# Building a Binder for the DNA-Binding Region of RhaS

The target was RhaS from Actinomycetes, an HTH-type transcriptional activator, meaning a protein that switches genes on by binding DNA through helix-turn-helix motifs. The sequence used here may be one domain of it. The binder was a 64-residue miniprotein made mostly of helices. No binding was measured for any sequence described below: the structures and the effects of the edits are all computed predictions.

Target sequence: MRKEQGSKVANVIARRMVVPPHRDGGQAQYVAMPLPSTTIDTLGPLLDWMTEHLALDLTVTAVAAKANMSPRTFARRFQAETGTTPARWLGDQRVLAAQHLLENSDLSVDVIAERVGFRGGAVLRQHFLRLRHTTPQAYRRTFRDTERTG

Starting binder sequence: SDEIFKAFIKAYKYNPGDYEEVYDKYLLLDSEDEIEELFNNPKYAKYFAEARKLAEEEAEEEEQ

The site on the target was rich in positive charge. Arg72, Arg76, Arg88 and Arg130 all lay in its helices, with His127 nearby. Between them sat smaller or less polar residues: Val60, Pro71, Ala75, Pro86 and Ala87, along with Gln79 and the loop residues Thr59 and Thr85.

The starting binder met this surface with three helices and a loop. In helix 1, Asp2 paired with the target's Arg88 and Tyr12 hydrogen-bonded to Arg76. In helix 2, Glu20 and Asp24 formed salt bridges with Arg72 and Arg76, while Tyr23, Tyr26, Leu27 and Leu28 supplied packing. Asp30 held the loop against Thr59 and Val60, and Glu32 in helix 3 paired with Arg88 and Arg130.

## Helix 2 and its neighbors

The p.Tyr12Trp/p.Leu27Arg mutant changed two helices at once. In the parent sequence, here the starting binder, Tyr12 hydrogen-bonded to the target's Arg76, and Leu27 packed against Ala75, Arg76 and Gln79. Together the edits were predicted to be strongly damaging, and the parent sequence was kept. The model gave no dependable placement for either new side chain, so no new contacts can be described. One likely problem is that Arg27 would bring positive charge to a patch that already contains Arg76.

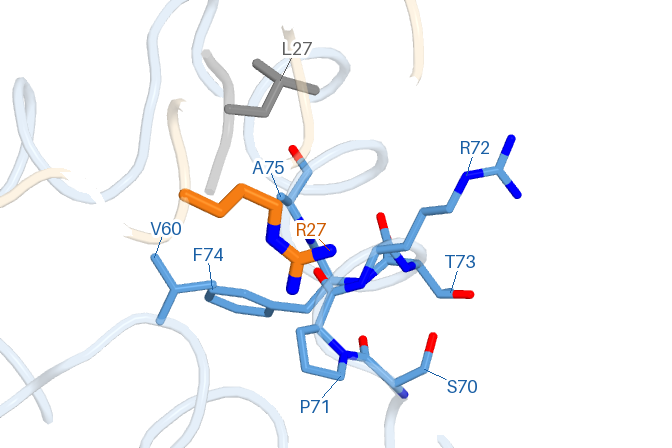
Close-up of p.Leu27Arg, with the old side chain in gray, the new one in orange and target residues, including Ala75 and Pro71, in blue. Only one of the repeated predictions is pictured each time, with dashes for its possible hydrogen bonds; some don't hold up in repeat predictions, and the text doesn't count them.

The p.Glu20Asp/p.Asp30His mutant altered two acidic residues. Glu20 in helix 2 made salt bridges with the target's Arg72 and Arg76; Asp30, in the loop after that helix, packed on Thr59 and hydrogen-bonded to the backbone of Val60. This mutant was a poorer predicted binder, so the parent sequence stayed in place. Again the new arrangement was unreliable. Asp20 keeps the charge of glutamate on a shorter side chain, which may have reached the arginines less well, but the share of each edit is unknown.

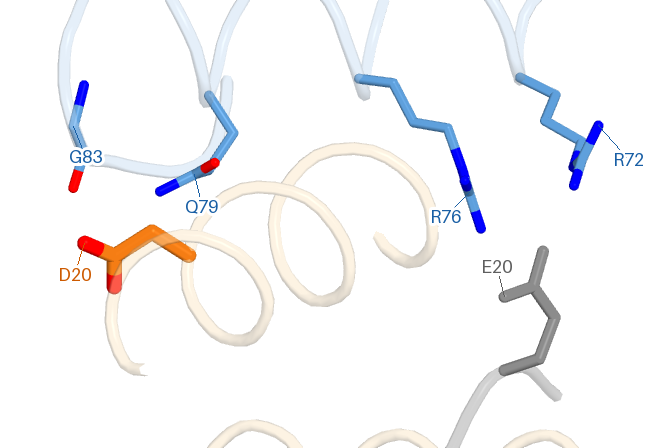
Close-up of p.Glu20Asp, with the target's Arg72, Arg76 and Gln79 among the residues drawn.

The p.Leu28Met/p.Glu57Lys mutant paired an interface edit with a distant one. Leu28, near the end of helix 2, packed on the target's Pro71, while Glu57 in helix 4 had no steady contact with the target. The predicted effect was positive, and both edits were carried into the new parent sequence. Met28 packed on Val60 and Arg72 as well as Pro71, and Lys57 still made no steady contact. The longer, flexible methionine may have covered more of the surface, although this pair could not show which edit mattered.

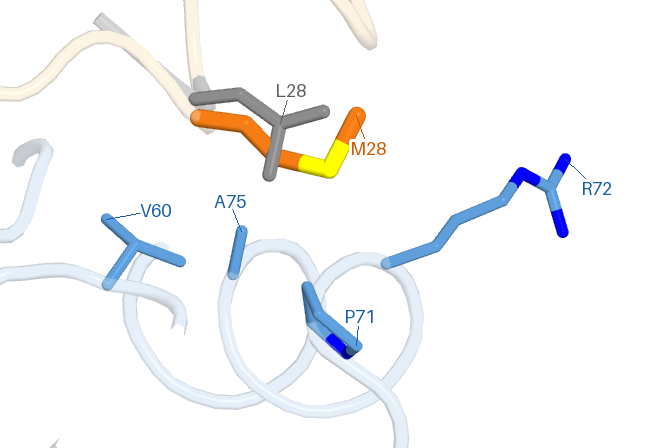
Close-up of p.Leu28Met beside the target's Val60, Pro71, Arg72 and Ala75.

## Helix 1 and the start of helix 3

The p.Phe5Glu mutant replaced an aromatic residue in helix 1 with an acidic one. Phe5 had packed on the target's Thr85, close to Arg88. The edit was predicted to be highly advantageous, and it became part of the parent sequence. Glu5 formed a salt bridge with Arg88, which probably explains much of the gain, since a negative side chain suits a positive surface. The surroundings shifted too. Asp2 lost its salt bridge with Arg88, Ile35 of the binder began to pack on that arginine, and Glu32 gained a hydrogen bond to His127 but came close to the target's Asp92, which has the same charge.

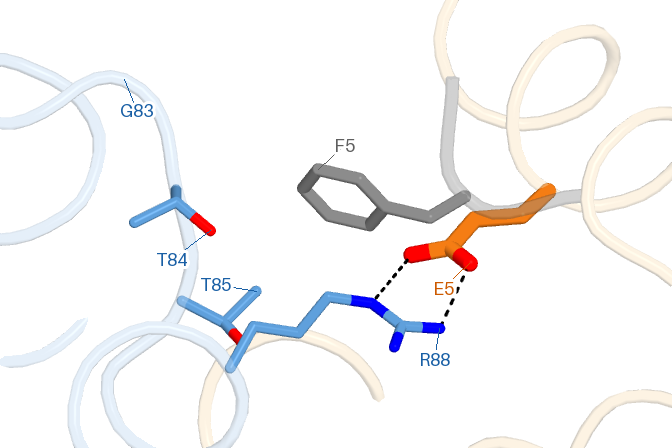
Close-up of p.Phe5Glu, with the target's Thr85 and Arg88 among the residues drawn.

The p.Leu29Ala/p.Glu32Asn mutant changed the loop and the start of helix 3. Leu29 made only marginal contact with the target's Val60 and Ala87. Glu32 was far busier: it packed on Arg88 and His127, formed salt bridges with Arg88 and Arg130, hydrogen-bonded to His127, and sat near Asp92. The double edit was expected to help, and both changes were kept in the parent sequence. Ala29 remained marginal. Asn32 hydrogen-bonded to Arg88 and His127 and packed on His127, while Asp2 and Glu5 now both paired with Arg130. Removing a negative charge from beside Asp92 may have helped, but the two edits were not separated.

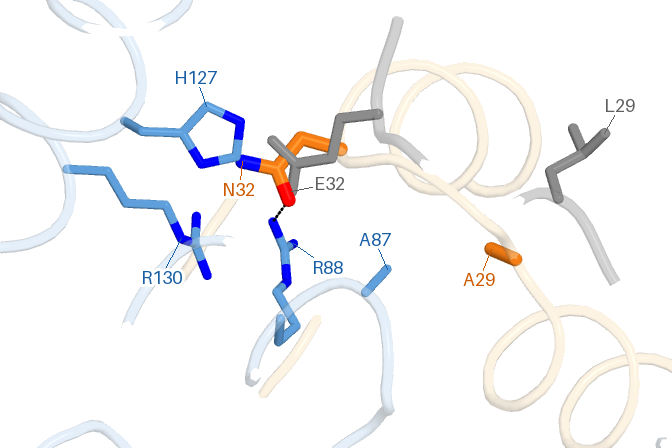
Close-up of p.Glu32Asn and p.Leu29Ala near the target's Ala87, Arg88, His127 and Arg130.

## Tyr23 and the first turn of helix 1

The p.Tyr23Phe mutant removed a single hydroxyl group from helix 2. In the parent sequence, Tyr23 packed on the target's Arg76. The edit was predicted to be tolerated, with about the same binding as before, and the parent sequence was left unchanged. Phe23 touched Arg76 only lightly. The hydroxyl therefore seemed to contribute little here, and the aromatic ring was common to both versions.

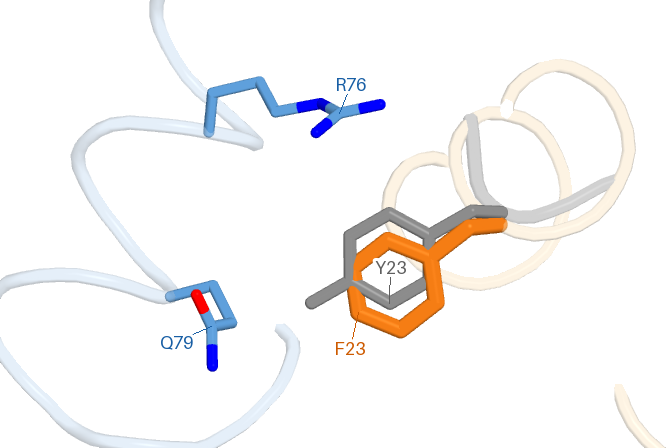
Close-up of p.Tyr23Phe beside the target's Arg76 and Gln79.

The p.Glu5Tyr/p.Lys13Asp mutant returned to position 5. Glu5 held salt bridges with the target's Arg88 and Arg130, whereas Lys13, further along helix 1, had no steady contact. The pair was predicted to diminish binding sharply, and the parent sequence was retained. Neither new residue made a steady contact, and the binder shifted on the target. Glu20 gained packing on Arg76, but Asp2 lost Arg130, Tyr23 lost Arg76, and Asn32 lost its hydrogen bond to Arg88. Losing the negative charge at position 5 is a plausible cause, though the Lys13 edit cannot be excluded.

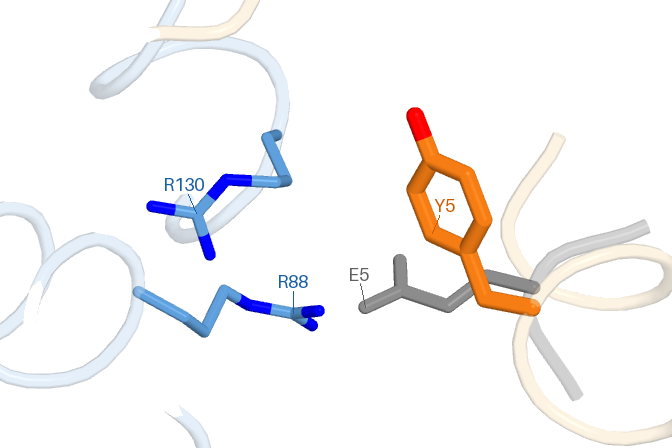
Close-up of p.Glu5Tyr near the target's Arg88 and Arg130.

The p.Ser1Arg mutant edited the very first residue, which lay in a loop and had no steady contact with the target. The edit was expected to hurt, and the parent sequence went forward without it. Arg1 came close to the target's Arg130, and repulsion between the two positive charges is the likely reason.

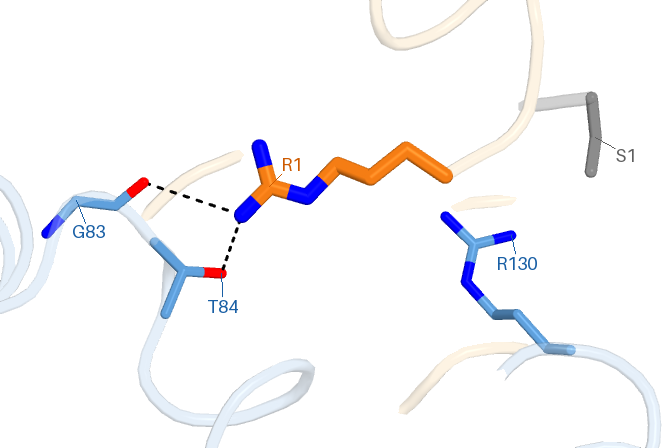
Close-up of p.Ser1Arg, with the target's Gly83, Thr84 and Arg130 drawn.

## Helices 1, 2 and 3 across the arginines

The p.Tyr12Phe/p.Tyr26Trp mutant adjusted two aromatic residues. Tyr12 hydrogen-bonded to the target's Arg76, and Tyr26 in helix 2 packed on Thr85. The predicted effect was negative, so neither edit was adopted. Phe12, with no hydroxyl, kept only light contact with Arg76, while Trp26 still packed on Thr85. Tyr23 gained a hydrogen bond to Gln79 but lost its packing on Arg76; Glu5 lost Arg130, and Asn32 lost its hydrogen bond to Arg88. The missing hydrogen bond from position 12 may have contributed, but the edits were tested only together.

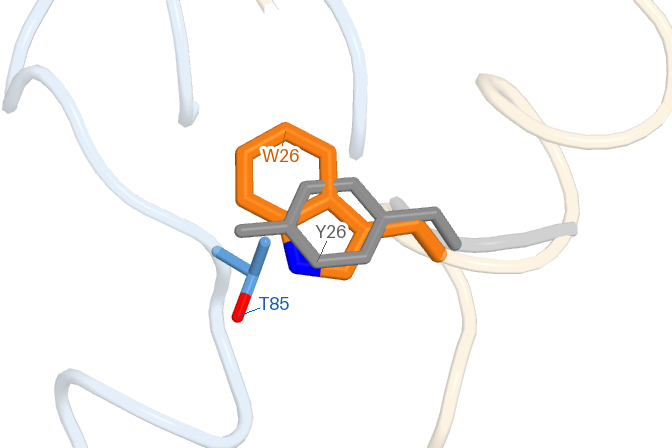
Close-up of p.Tyr26Trp beside the target's Thr85.

The p.Glu20Pro/p.Met28Phe mutant changed both ends of the contact surface of helix 2. Glu20 formed a salt bridge with the target's Arg76, and Met28 packed on Val60, Pro71 and Arg72. It was a poorer predicted binder than the parent sequence, which was kept. Pro20 made no steady contact. Phe28 still packed on Pro71 and Arg72 and added Ala75, but lost Val60. Tyr23 gained a hydrogen bond to Gln79, while Tyr12 lost its bond to Arg76 and Asp24 its packing on Arg72. Proline carries no charge and fits poorly within helices, so position 20 is a reasonable suspect, not a proven one.

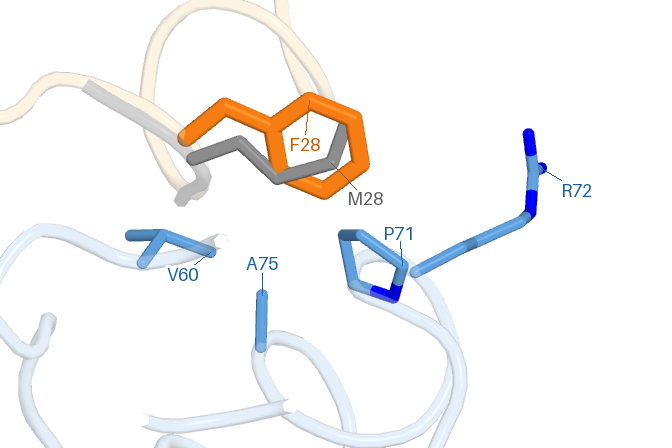
Close-up of p.Met28Phe among the target's Val60, Pro71, Arg72 and Ala75.

The p.Tyr12Arg/p.Asn32Val mutant altered two polar contacts. Tyr12 hydrogen-bonded to the target's Arg76; Asn32 hydrogen-bonded to Arg88 and His127 and packed on His127. The combination was predicted to be damaging, and the parent sequence was again kept. Arg12 sat near Arg76, like charge facing like. Val32 packed on His127 and Arg130 but could not hydrogen-bond through its side chain. Asp2 moved its salt bridge from Arg130 to Arg88, and Glu5 lost Arg130. Charge repulsion at position 12 probably played a part, in a share that cannot be set.

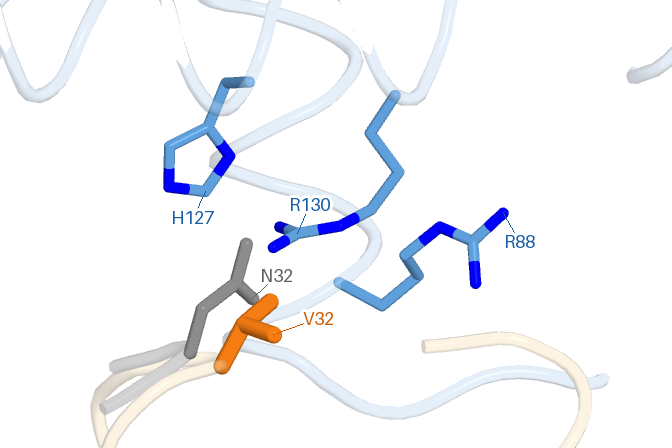
Close-up of p.Asn32Val near the target's Arg88, His127 and Arg130.

## The loop, the end of helix 2 and helix 3

The p.Asp30Tyr mutant tested the loop alone. Asp30 packed on the target's Thr59 and hydrogen-bonded to the backbone of Val60. The edit was predicted to weaken binding greatly, and the aspartate remained in the parent sequence. The model could not place Tyr30 with confidence. Tyrosine is much bulkier than aspartate and may not have fitted the same space.

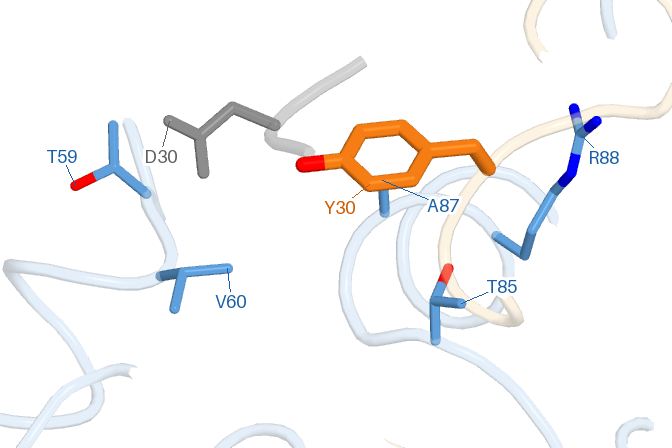
Close-up of p.Asp30Tyr, with the target's Thr59 and Val60 among the residues drawn.

The p.Met28Trp/p.Ile35Glu mutant changed two packing residues. Met28 covered the target's Val60, Pro71 and Arg72, and Ile35 in helix 3 packed on Arg88. Together the edits were expected to hurt badly, so the parent sequence was unchanged. With neither new side chain reliably placed, the contacts do not explain the result. Charge alone would not have foretold it, since Glu35 was introduced at a residue that had faced an arginine.

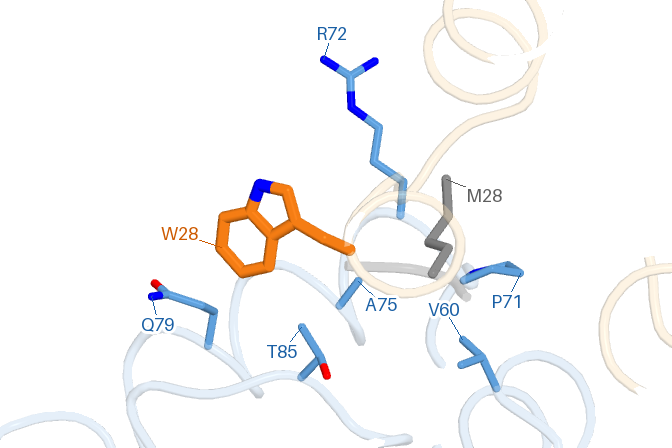
Close-up of p.Met28Trp, with the target's Val60, Pro71 and Arg72 among the residues drawn.

The p.Met28Leu mutant restored the starting residue at position 28, where methionine packed on the target's Val60, Pro71 and Arg72. Predicted binding was essentially unchanged, and methionine stayed in the parent sequence. Leu28 packed on Pro71 alone, and Tyr23 lost its packing on Arg76. Both side chains are hydrophobic and similar in size, which may be what counts. The result also leaves open how much Met28 had contributed to the earlier gain it shared with Lys57.

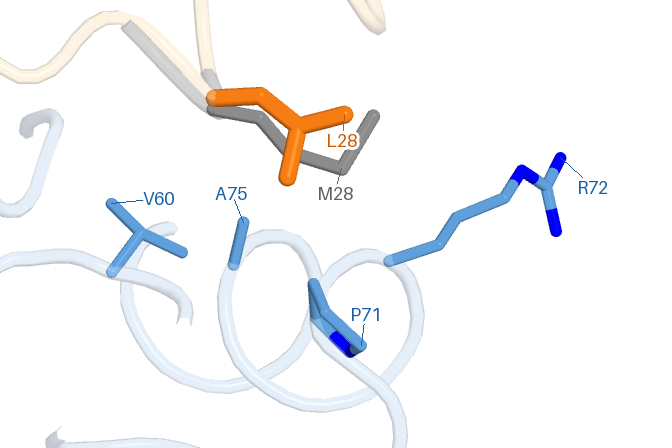
Close-up of p.Met28Leu beside the target's Val60, Pro71, Arg72 and Ala75.

The p.Asn32Ser mutant shortened a polar side chain in helix 3. Asn32 hydrogen-bonded to the target's Arg88 and His127 and packed on His127. The edit was predicted to be neutral, and asparagine was retained. Ser32 kept the hydrogen bond to Arg88 but lost the contacts with His127. A small, uncharged polar residue seemed to be enough at this position.

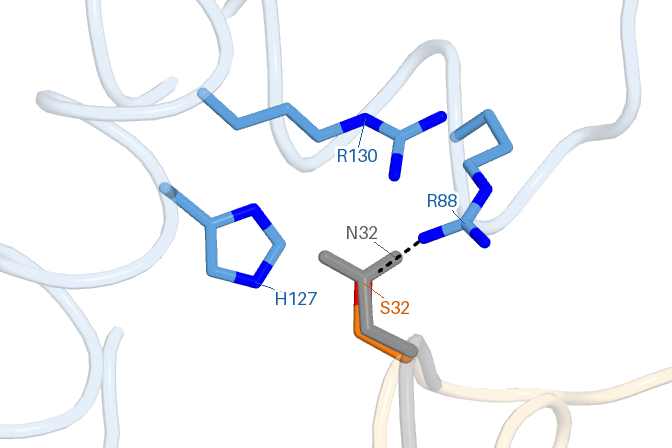
Close-up of p.Asn32Ser near the target's Arg88, His127 and Arg130.

The p.Met28Gly mutant stripped away the side chain that packed on the target's Val60, Pro71 and Arg72. It was a far poorer predicted binder, and the parent sequence was kept. No trustworthy arrangement emerged for the mutant. Glycine has no side chain with which to pack, so the loss of hydrophobic cover is the likely reason.

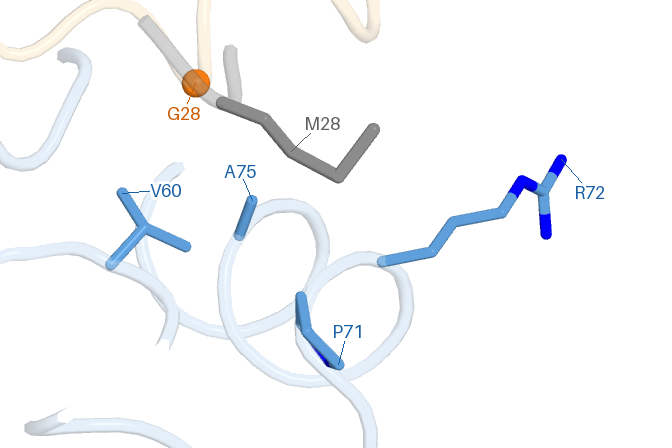
Close-up of p.Met28Gly beside the target's Val60, Pro71, Arg72 and Ala75.

The best design overall was therefore the parent sequence that had stood since p.Leu29Ala/p.Glu32Asn. It differed from the starting binder by p.Phe5Glu/p.Leu28Met/p.Leu29Ala/p.Glu32Asn/p.Glu57Lys and was predicted to bind far better.

Best binder sequence: SDEIEKAFIKAYKYNPGDYEEVYDKYLMADSNDEIEELFNNPKYAKYFAEARKLAEKEAEEEEQ

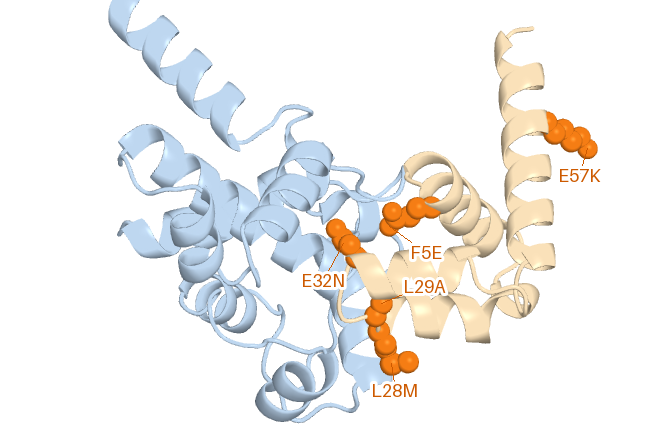
The whole complex, with the target in pale blue, the binder in pale orange and the side chains that differ from the starting binder shown as orange spheres.

## What this target wants from a binder

The predictions favored negative charge facing the target's arginines. Glu5 had the clearest support, because p.Phe5Glu alone brought a large predicted gain. Asp2, Glu20 and Asp24 followed the same pattern in their contacts, but Asp2 and Asp24 were never varied and Glu20 was changed only alongside other edits. Added positive charge was unfavorable at position 1, and was suspect at positions 12 and 27, where it came in pairs of edits.

Position 28 favored a medium-sized hydrophobic side chain. Leucine and methionine were predicted to be equivalent, glycine was strongly damaging, and phenylalanine and tryptophan appeared only in poorer double mutants. Leu27 and Ile35 also supplied packing, though their replacements were never tested alone.

Asp30 was best left in place: tyrosine alone was strongly damaging, and histidine appeared in a poorer pair. Position 32 accepted asparagine or serine, while valine was part of a poorer pair. Tyr12 was best kept as well, since every mutant that changed it was predicted to be worse, though always with a second edit present. At position 23, either tyrosine or phenylalanine was predicted to serve.